Designing an antibody against an LprI-like domain

An arginine sits partway along a helix of our target, a bacterial lysozyme inhibitor LprI-like N-terminal domain-containing protein. Like any arginine, it has a charged tip that donates hydrogen bonds and a hydrocarbon stem that can rest against nonpolar groups.

The target sequence: MFTASSVRSQSIPKIDCNNAQTQSAMNICAAQQARTAELKLNLVYQRAISKFKGTPNEKQLVTAQRAWIQFRDASCTFERDRFKGGTIAPLMYSSCLTELTQQRTQALQRYLSE

The starting binder, an antibody Fv: VH: QVQLQESGPGLVKPSETLSLTCTVSGGSIDDIYLAWGWIRQPPGKGLEWIGSIDDSGSTNYNPSLKSRVTISVDTSKNQFSLKMNSMTAADTAVYYCARIRRTTTGEEVPFSYQFFDYWGQGTLVTVSS VL: QSALTQPPSVSGAPGQRVAISCTGSSANIGDNNLVHWYQQLPRTAPKLLIYGNSFRPSGVPDRFSGSQSGTSASLVITGLQPEDEADYFCQSVDSSGKNVVFGTGTKVTVL

Here is the predicted structure of the unmutated complex.
């Protein structure tokens, strides 16, 4: 007997993030929010780097952003691990990522308005 | 703005190694939110991802090609390169280099993304004796 | 490993609305994956059209829109124009976060 590779995909029910009521749905929606925040930061960061291109501040901003990523990951791991073993832990992690990422985006946006 | 340009031979003999270079201008290759990729397209066919490399030199390869592919980066020249061993007629394709925007968050967060926001013009590589 | 499935072709008259589906396994399109779209005009390189399911890069007209629901994504073109005649590809990254997966491609014909 030989099992063939799956030849069709199956639909996953759509999660309504305006009305997420299970822990699993809330975790998924928080992860979506974290990814959306990261996409925005990525774009704002590229605009900020571009503004300082050719100056010493370009390299300084790269260094600051790398340090910020390390801070983000450590901070959010700490927040998640306060709930280690619980089904809420992914929510706490993603919510931490969103908050810190939005704060960083706002900080970088100030350079674009100068 | 950012431009990518492929360079290398257009003709490769069967069993030989393809070597392509992508030169990046208008932007730095050394960026934590970016990676650099190779994609190919056989004539009249779809797109096939070959692999990518990030600013730290970490690579990811298409599993079906991994045994024959090496991607490298030279930050001093603002270039990245593709080597593909054991070329056959099935490898005849247009080869594109492209810039990738990617996630920087840890592997435990779903919705990882990689997408190709700037592409080179492509170079046709024909495998023929 | 497996490609995302797209219809081989769709067509419409100028001014009409067309939609292109992109379907994958839950590993390739689902609660953990974002879908991106590329336009490839004849004899040119692909160009980013939509990223992150629904975001348009600067310079892409708002008549192009994207969405994702379940294991399916959709690119919609409203107000179809002759210059929209091209091949369109969807793309995701699989659930490992490492493997890029392209769709099979859809030729849009303007009648």
């Amino acid at each position: 007997m030989f099992t063939a590779s799956s030849v069709r995909s199956q639909s996953i029910p759509k999660i309504d993030c305006n009305n997420a009521q299970t822990q699993s749905a809330m975790n998924i929606c928080a992860a979506q929010q974290a990814r959306t925040a990261e996409l925005k930061l990525n774009l704002v960061y590229q605009r900020a780097i571009s503004k300082f291109k050719g100056t010493p501040n370009e390299k300084q901003l790269v260094t600051a952003q790398r340090a910020w990523i390390q801070f983000r990951d450590a901070s959010c791991t700490f927040e998640r691990d306060r709930f280690k073993g619980g089904t809420i832990a992914p929510l706490m992690y993603s919510s931490c990522l969103t908050e810190l990422t939005q704060q960083r985006t706002q900080a970088l946006q100030r350079y674009l308005s100068e | 703005q950012v431009q990518l340009q492929e360079s290398g031979p257009g003709l490769v003999k069967p069993s030989e190694t393809l070597s392509l270079t992508c030169t990046v201008s208008g932007g730095s290759i050394d960026d934590i939110y970016l990676a650099w990729g190779w994609i190919r397209q056989p004539p009249g066919k779809g797109l096939e991802w070959i692999g990518s490399i990030d600013d730290s030199g970490s690579t990811n390869y298409n599993p079906s090609l991994k045994s024959r592919v090496t991607i490298s980066v030279d930050t001093s020249k603002n270039q990245f390169s593709l080597k593909m061993n054991s070329m056959t007629a099935a490898d005849t394709a247009v080869y594109y280099c492209a810039r990738i925007r990617r996630t920087t968050t840890g592997e435990e967060v779903p919705f990882s993304y990689q997408f190709f926001d700037y592409w080179g013009q492509g170079t046709l590589v024909t495998v023929s004796s | 490993q497996s490609a995302l499935t797209q219809p081989p072709s769709v067509s419409g008259a100028p001014g009409q609305r067309v939609a292109i589906s992109c379907t994958g396994s839950s590993a390739n399109i689902g609660d953990n994956n974002l879908v991106h779209w590329y336009q490839q005009l004849p004899r040119t390189a692909p160009k980013l059209l939509i990223y992150g399911n629904s975001f348009r890069p600067s310079g892409v007209p708002d008549r192009f829109s994207g969405s994702q629901s379940g294991t399916s994504a959709s690119l919609v073109i409203t107000g179809l124009q002759p210059e929209d005649e091209a091949d369109y590809f969807c793309q995701s990254v699989d659930s490992s976060g490492k493997n890029v997966v392209f769709g099979t491609g859809t030729k849009v014909t303007v009648l």

That arginine is R35. Binder residues are marked HC or LC for the heavy or light chain, and unmarked residues belong to the target. Numbering runs sequentially along each chain. All structures and outcomes here are computed rather than measured, so real binding may differ. Each design is compared with the baseline, the best design so far.

Design 1. Adding HC G27→T and LC L34→R to the starting baseline is predicted to loosen its grip. These mutations replace a flexible glycine in CDR-H1 and put a charge in CDR-L1. Neither antibody can be placed reliably on the target, so contacts offer no explanation.

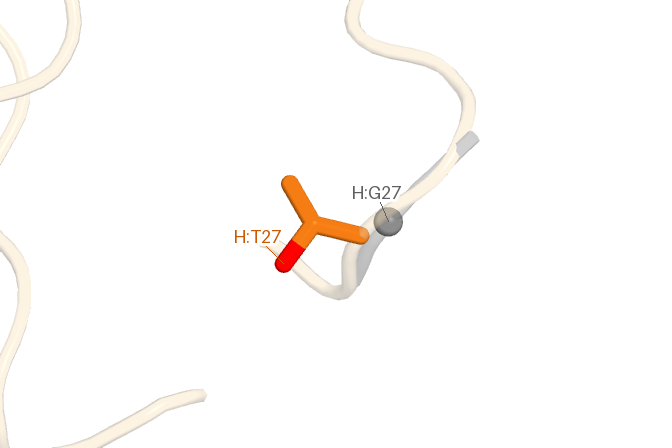
HC G27→T, with the old binder overlaid on the new pose and no target residue nearby; close-ups show old side chains in gray, new ones in orange and target residues in blue. Here and below, any dashes link polar atoms that lie close in one sampled model; the text follows the consensus of the predictions, so the two can differ.

Design 2. The predicted effect of HC Y33→F, HC L34→D and HC F111→M on binding is unfavorable. CDR-H1 loses a hydroxyl and gains an acid, while CDR-H3 trades a ring for a flexible chain. The pose is still uncertain, and so is the cause.

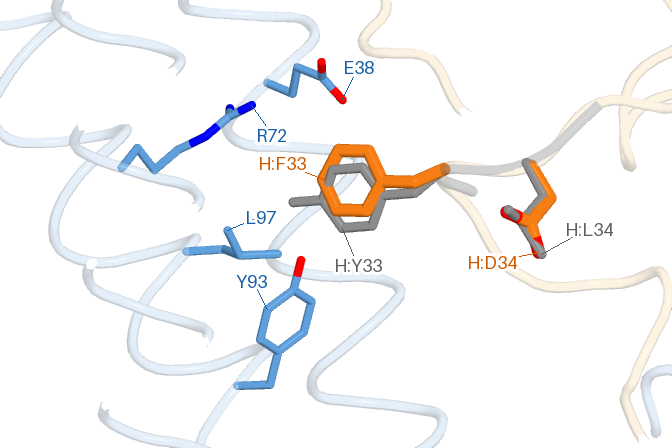
HC Y33→F and HC L34→D near target E38, R72, Y93 and L97, with the old binder overlaid on the new pose.

Design 3. With HC T104→H, LC D31→E and LC L34→V, the antibody is expected to bind worse. CDR-H3 gains a ring, and CDR-L1 gets a longer acid and a shorter hydrophobic side chain. There is no dependable pose to interpret.

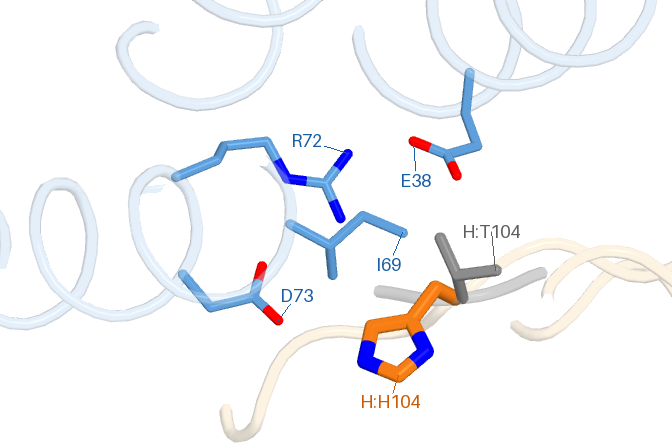
HC T104→H near target E38, I69, R72 and D73.

Design 4. Putting HC Y113→R into the baseline weakens its modelled hold. A positive charge replaces an aromatic ring in CDR-H3, but neither version has a settled position that would tell us why this hurts.

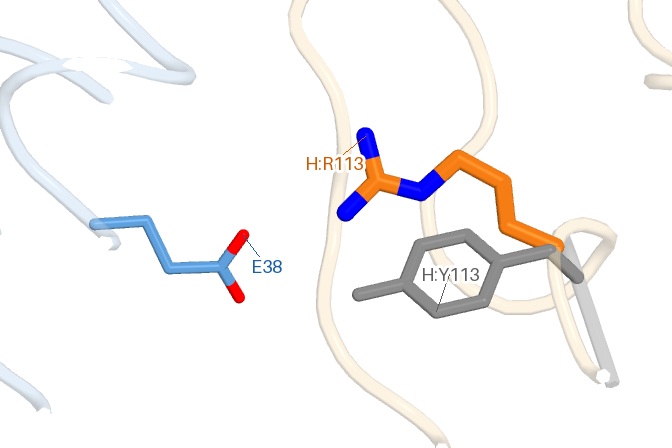
HC Y113→R near target E38, with the old binder overlaid on the new pose.

Design 5. HC R101→H has a favorable effect on predicted binding and enters the baseline. The antibody now takes a well-defined pose, with this CDR-H3 histidine against Q46. A compact, mostly neutral ring may fit this polar spot more easily than a long, charged arginine.

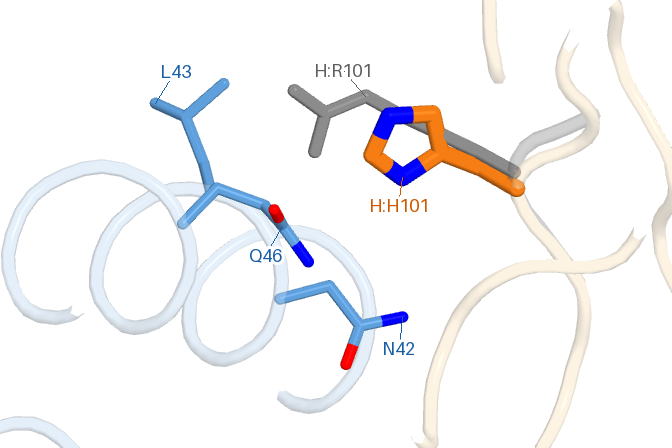
HC R101→H near target N42, L43 and Q46.

Design 6. With HC L34→Y and HC F111→Y, the interface is predicted to bind far worse. In the baseline, HC L34 touches Q46, while HC F111 lies against I28, A31, Q32 and R35 and hydrogen-bonds to R35 through its backbone. The mutant has no reliable pose. Added bulk or polarity at either position could be responsible.

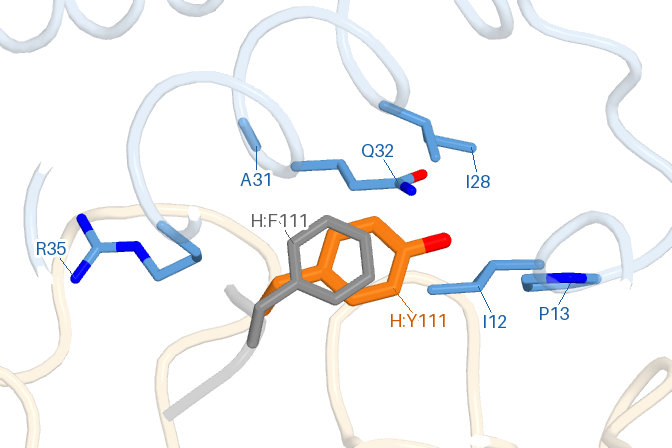
HC F111→Y near target I28, A31, Q32 and R35.

Design 7. Grafting HC F111→V and HC Y113→R onto the baseline greatly loosens its predicted grip, and the pose again becomes uncertain. Both rings normally rest on R35, and HC Y113 also touches L39 and hydrogen-bonds to N42. Lost packing or repulsion between the new arginine and R35 might explain the drop.

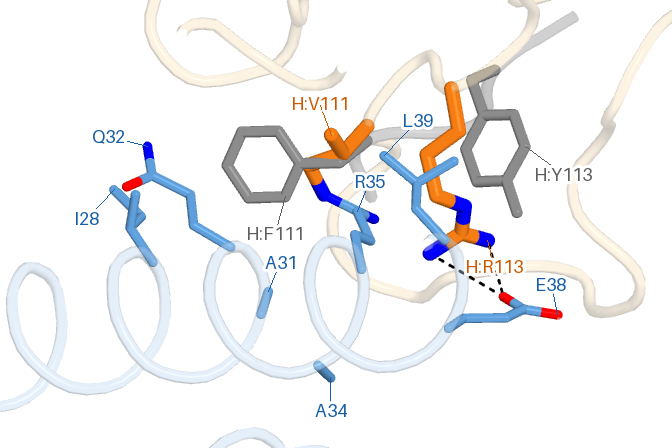
HC F111→V and HC Y113→R near target A31, R35, E38 and L39.

Design 8. The computed effect of HC F111→G on binding is favorable, making this the baseline. Glycine gives up the ring's packing but keeps the backbone hydrogen bond to R35. HC P110 leaves A31, while LC D31 reaches I28 and Q32, and LC Y51 meets L43. In this pose, the light chain may make up for the missing ring.

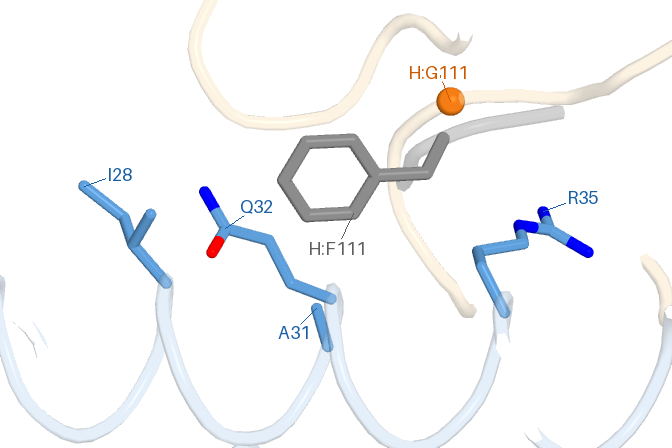
HC F111→G near target I28, A31, Q32 and R35.

Design 9. With HC T103→I and HC G111→F, the antibody is expected to bind better, and both carry forward. Where HC T103 touches only R35, isoleucine spans R35, E38 and L39. The restored phenylalanine finds no lasting contact. The pose shifts, adding a salt bridge from HC E107 to R80 and breaking that from HC D55 to R66. Broader packing may help, but the mutations are not tested separately.

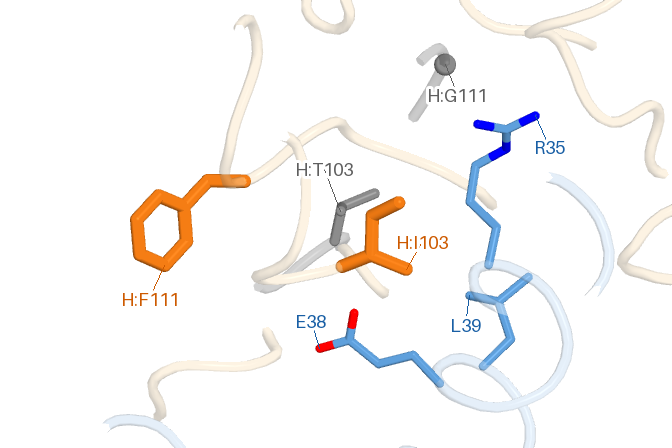
HC T103→I and HC G111→F near target R35, E38 and L39.

Design 10. Adding HC D31→N, HC I103→T and HC T105→I tightens the predicted grip, and all three join the baseline. HC N31 keeps the aspartate's hydrogen bond to Q46. HC T103 trades packing for hydrogen bonds to R35 and E38. HC I105 gives up threonine's bonds to E38, lies against R35, E38 and L97, and bonds to R35 through its backbone. The pose shifts again, restoring the HC D55 salt bridge and losing that of HC E107. This arrangement may better match polar groups to charged tips and nonpolar groups to stems.

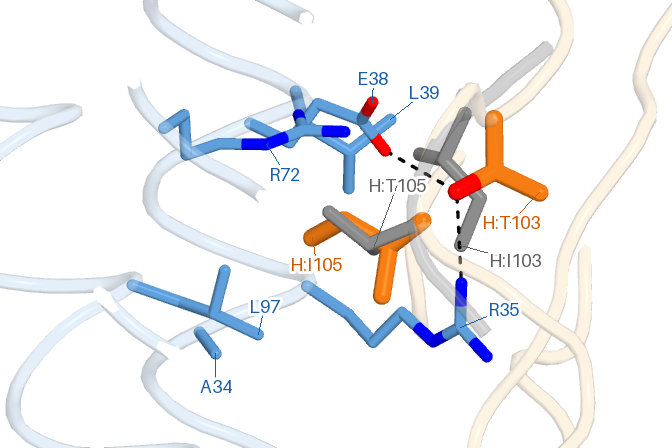
HC T105→I and HC I103→T near target R35, E38, L39 and L97.

Design 11. HC G27→S has essentially no effect on predicted binding, so the baseline stays. The glycine only grazes K53 and serine makes no consistent contact, which suggests this CDR-H1 position lies at the edge of the interface.

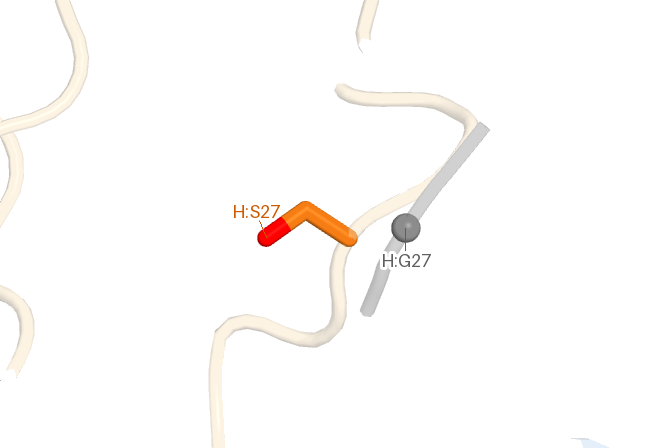
HC G27→S, with no target residue close enough to draw.

Design 12. With HC I32→W, the modelled interface binds worse. Either side chain rests on R66 and I69, but neighboring HC Y33 loses touch with L41. The bulky indole may disturb the fit of CDR-H1, outweighing gains such as LC F55 meeting K40.

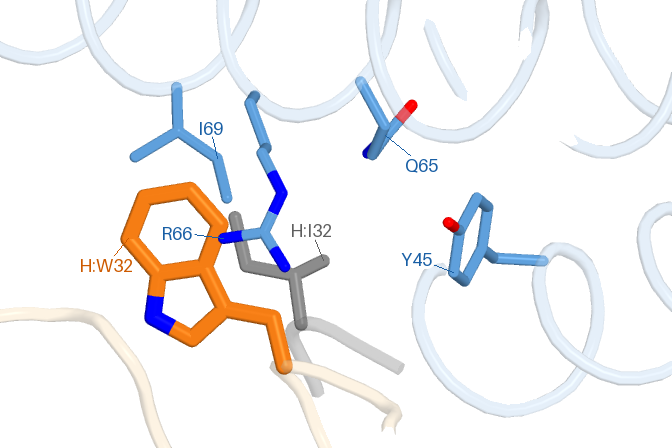
HC I32→W near target Y45, Q65, R66 and I69.

Design 13. Introducing HC N31→E, HC R102→N and HC I105→L sharply weakens the predicted hold. HC E31 loses the hydrogen bond to Q46 and only brushes Y45, while HC position 102 stays marginal beside N42. HC L105 keeps isoleucine's packing partners, but its backbone bond moves from R35 to E38. In the shifted pose, HC I32 and HC Y33 both leave I69. No single mutation can be blamed.

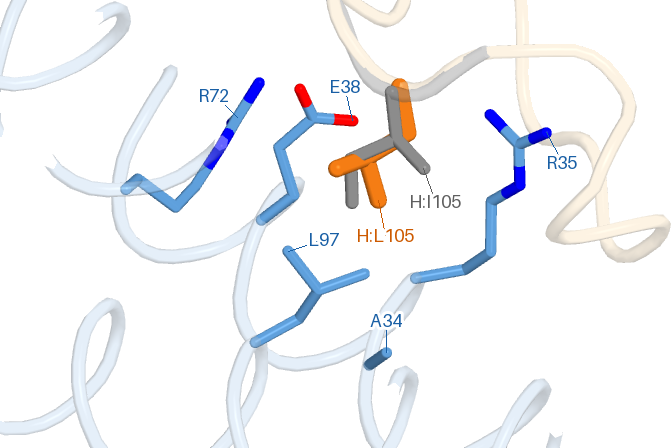
HC I105→L near target R35, E38, R72 and L97.

Design 14. The expected effect of HC T104→I and HC I105→V on binding is strongly unfavorable. HC I104 still touches I69 and keeps a backbone bond to E38, but lacks the hydroxyl that bonds to E38 and R72. The shorter HC V105 loses steady contact with R35, E38 and L97. The pose moves and HC T103 loses its hydrogen bonds too, suggesting that these CDR-H3 residues work as a unit.

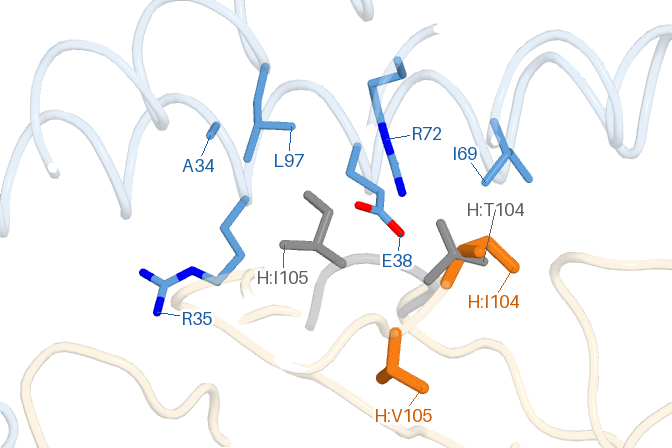
HC T104→I and HC I105→V near target R35, E38, I69, R72 and L97.

Design 15. With HC D30→N, HC E108→Y and HC F115→K, the antibody is predicted to bind far worse. In the baseline, HC D30 forms a salt bridge with R66, HC E108 skims Y93 and HC F115 rests on L39. The mutant cannot be placed reliably. Neutralizing the salt bridge or bringing a charge to L39 could be costly, as could the added ring.

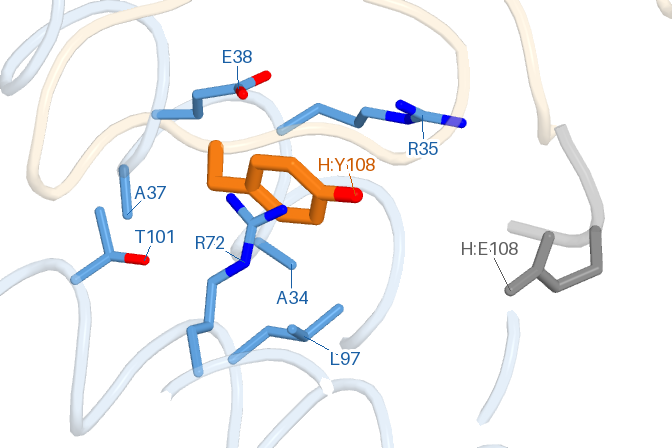
HC E108→Y near target R35, E38, R72 and L97, with the variant overlaid on the baseline pose.

Design 16. Grafting HC F111→I onto the baseline loosens its predicted grip. Packing moves from I28, A31 and Q32 to A31, A34 and R35, and the backbone bond to R35 disappears. HC T103 and HC I105 also lose their bonds to R35. Isoleucine branches close to the backbone and may distort the loop in a way that phenylalanine and glycine do not.

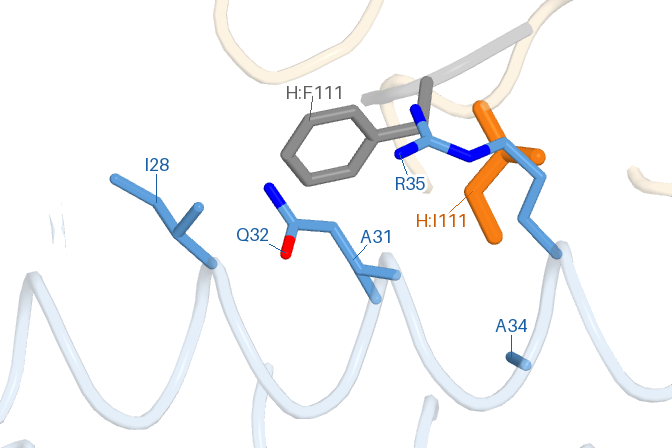
HC F111→I near target I28, A31, Q32, A34 and R35.

The best overall is design 10, predicted to bind far better than the start and with a confidently modelled interface. Its net mutations are HC D31→N, HC R101→H and HC T105→I.

Its sequence: VH: QVQLQESGPGLVKPSETLSLTCTVSGGSIDNIYLAWGWIRQPPGKGLEWIGSIDDSGSTNYNPSLKSRVTISVDTSKNQFSLKMNSMTAADTAVYYCARIHRTTIGEEVPFSYQFFDYWGQGTLVTVSS VL: QSALTQPPSVSGAPGQRVAISCTGSSANIGDNNLVHWYQQLPRTAPKLLIYGNSFRPSGVPDRFSGSQSGTSASLVITGLQPEDEADYFCQSVDSSGKNVVFGTGTKVTVL

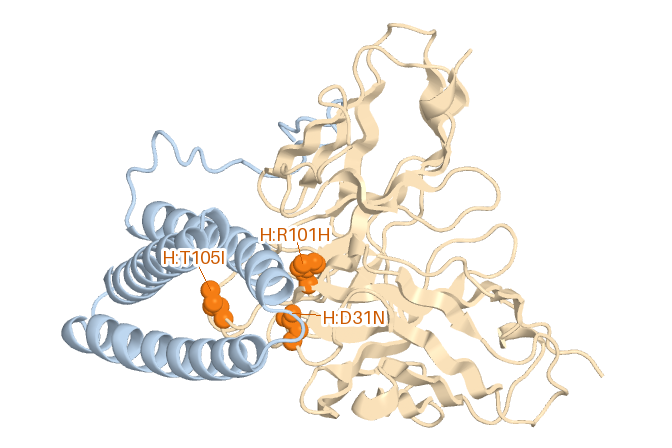
The final complex, with the target in pale blue, the binder in pale orange and side chains that differ from the start as orange spheres.

So what does this target want? The predictions favor a CDR-H3 that wraps around R35 and E38. HC I105, HC G106, HC V109, HC P110 and HC F111 offer backbone hydrogen bonds to R35. Small hydroxyl side chains at HC T103 and HC T104 engage the charged cluster of R35, E38 and R72, while nonpolar HC I105 reaches L97. Aromatic HC Y113 and HC F115 cover L39 with help from LC Y51, and compact HC H101 bonds to N42.

Beside that loop, the favored design sets HC I32 and HC Y33 against I69, a neutral amide at HC N31 by Q46, and the acids HC D30 and HC D55 by R66.

Single mutations argue against arginine at HC 101 or HC 113, tryptophan at HC 32 and isoleucine at HC 111, although glycine there helps in an earlier baseline. Combined mutations suggest, less firmly, avoiding a charge at HC 115, loss of the HC 104 hydroxyl, or valine or leucine at HC 105.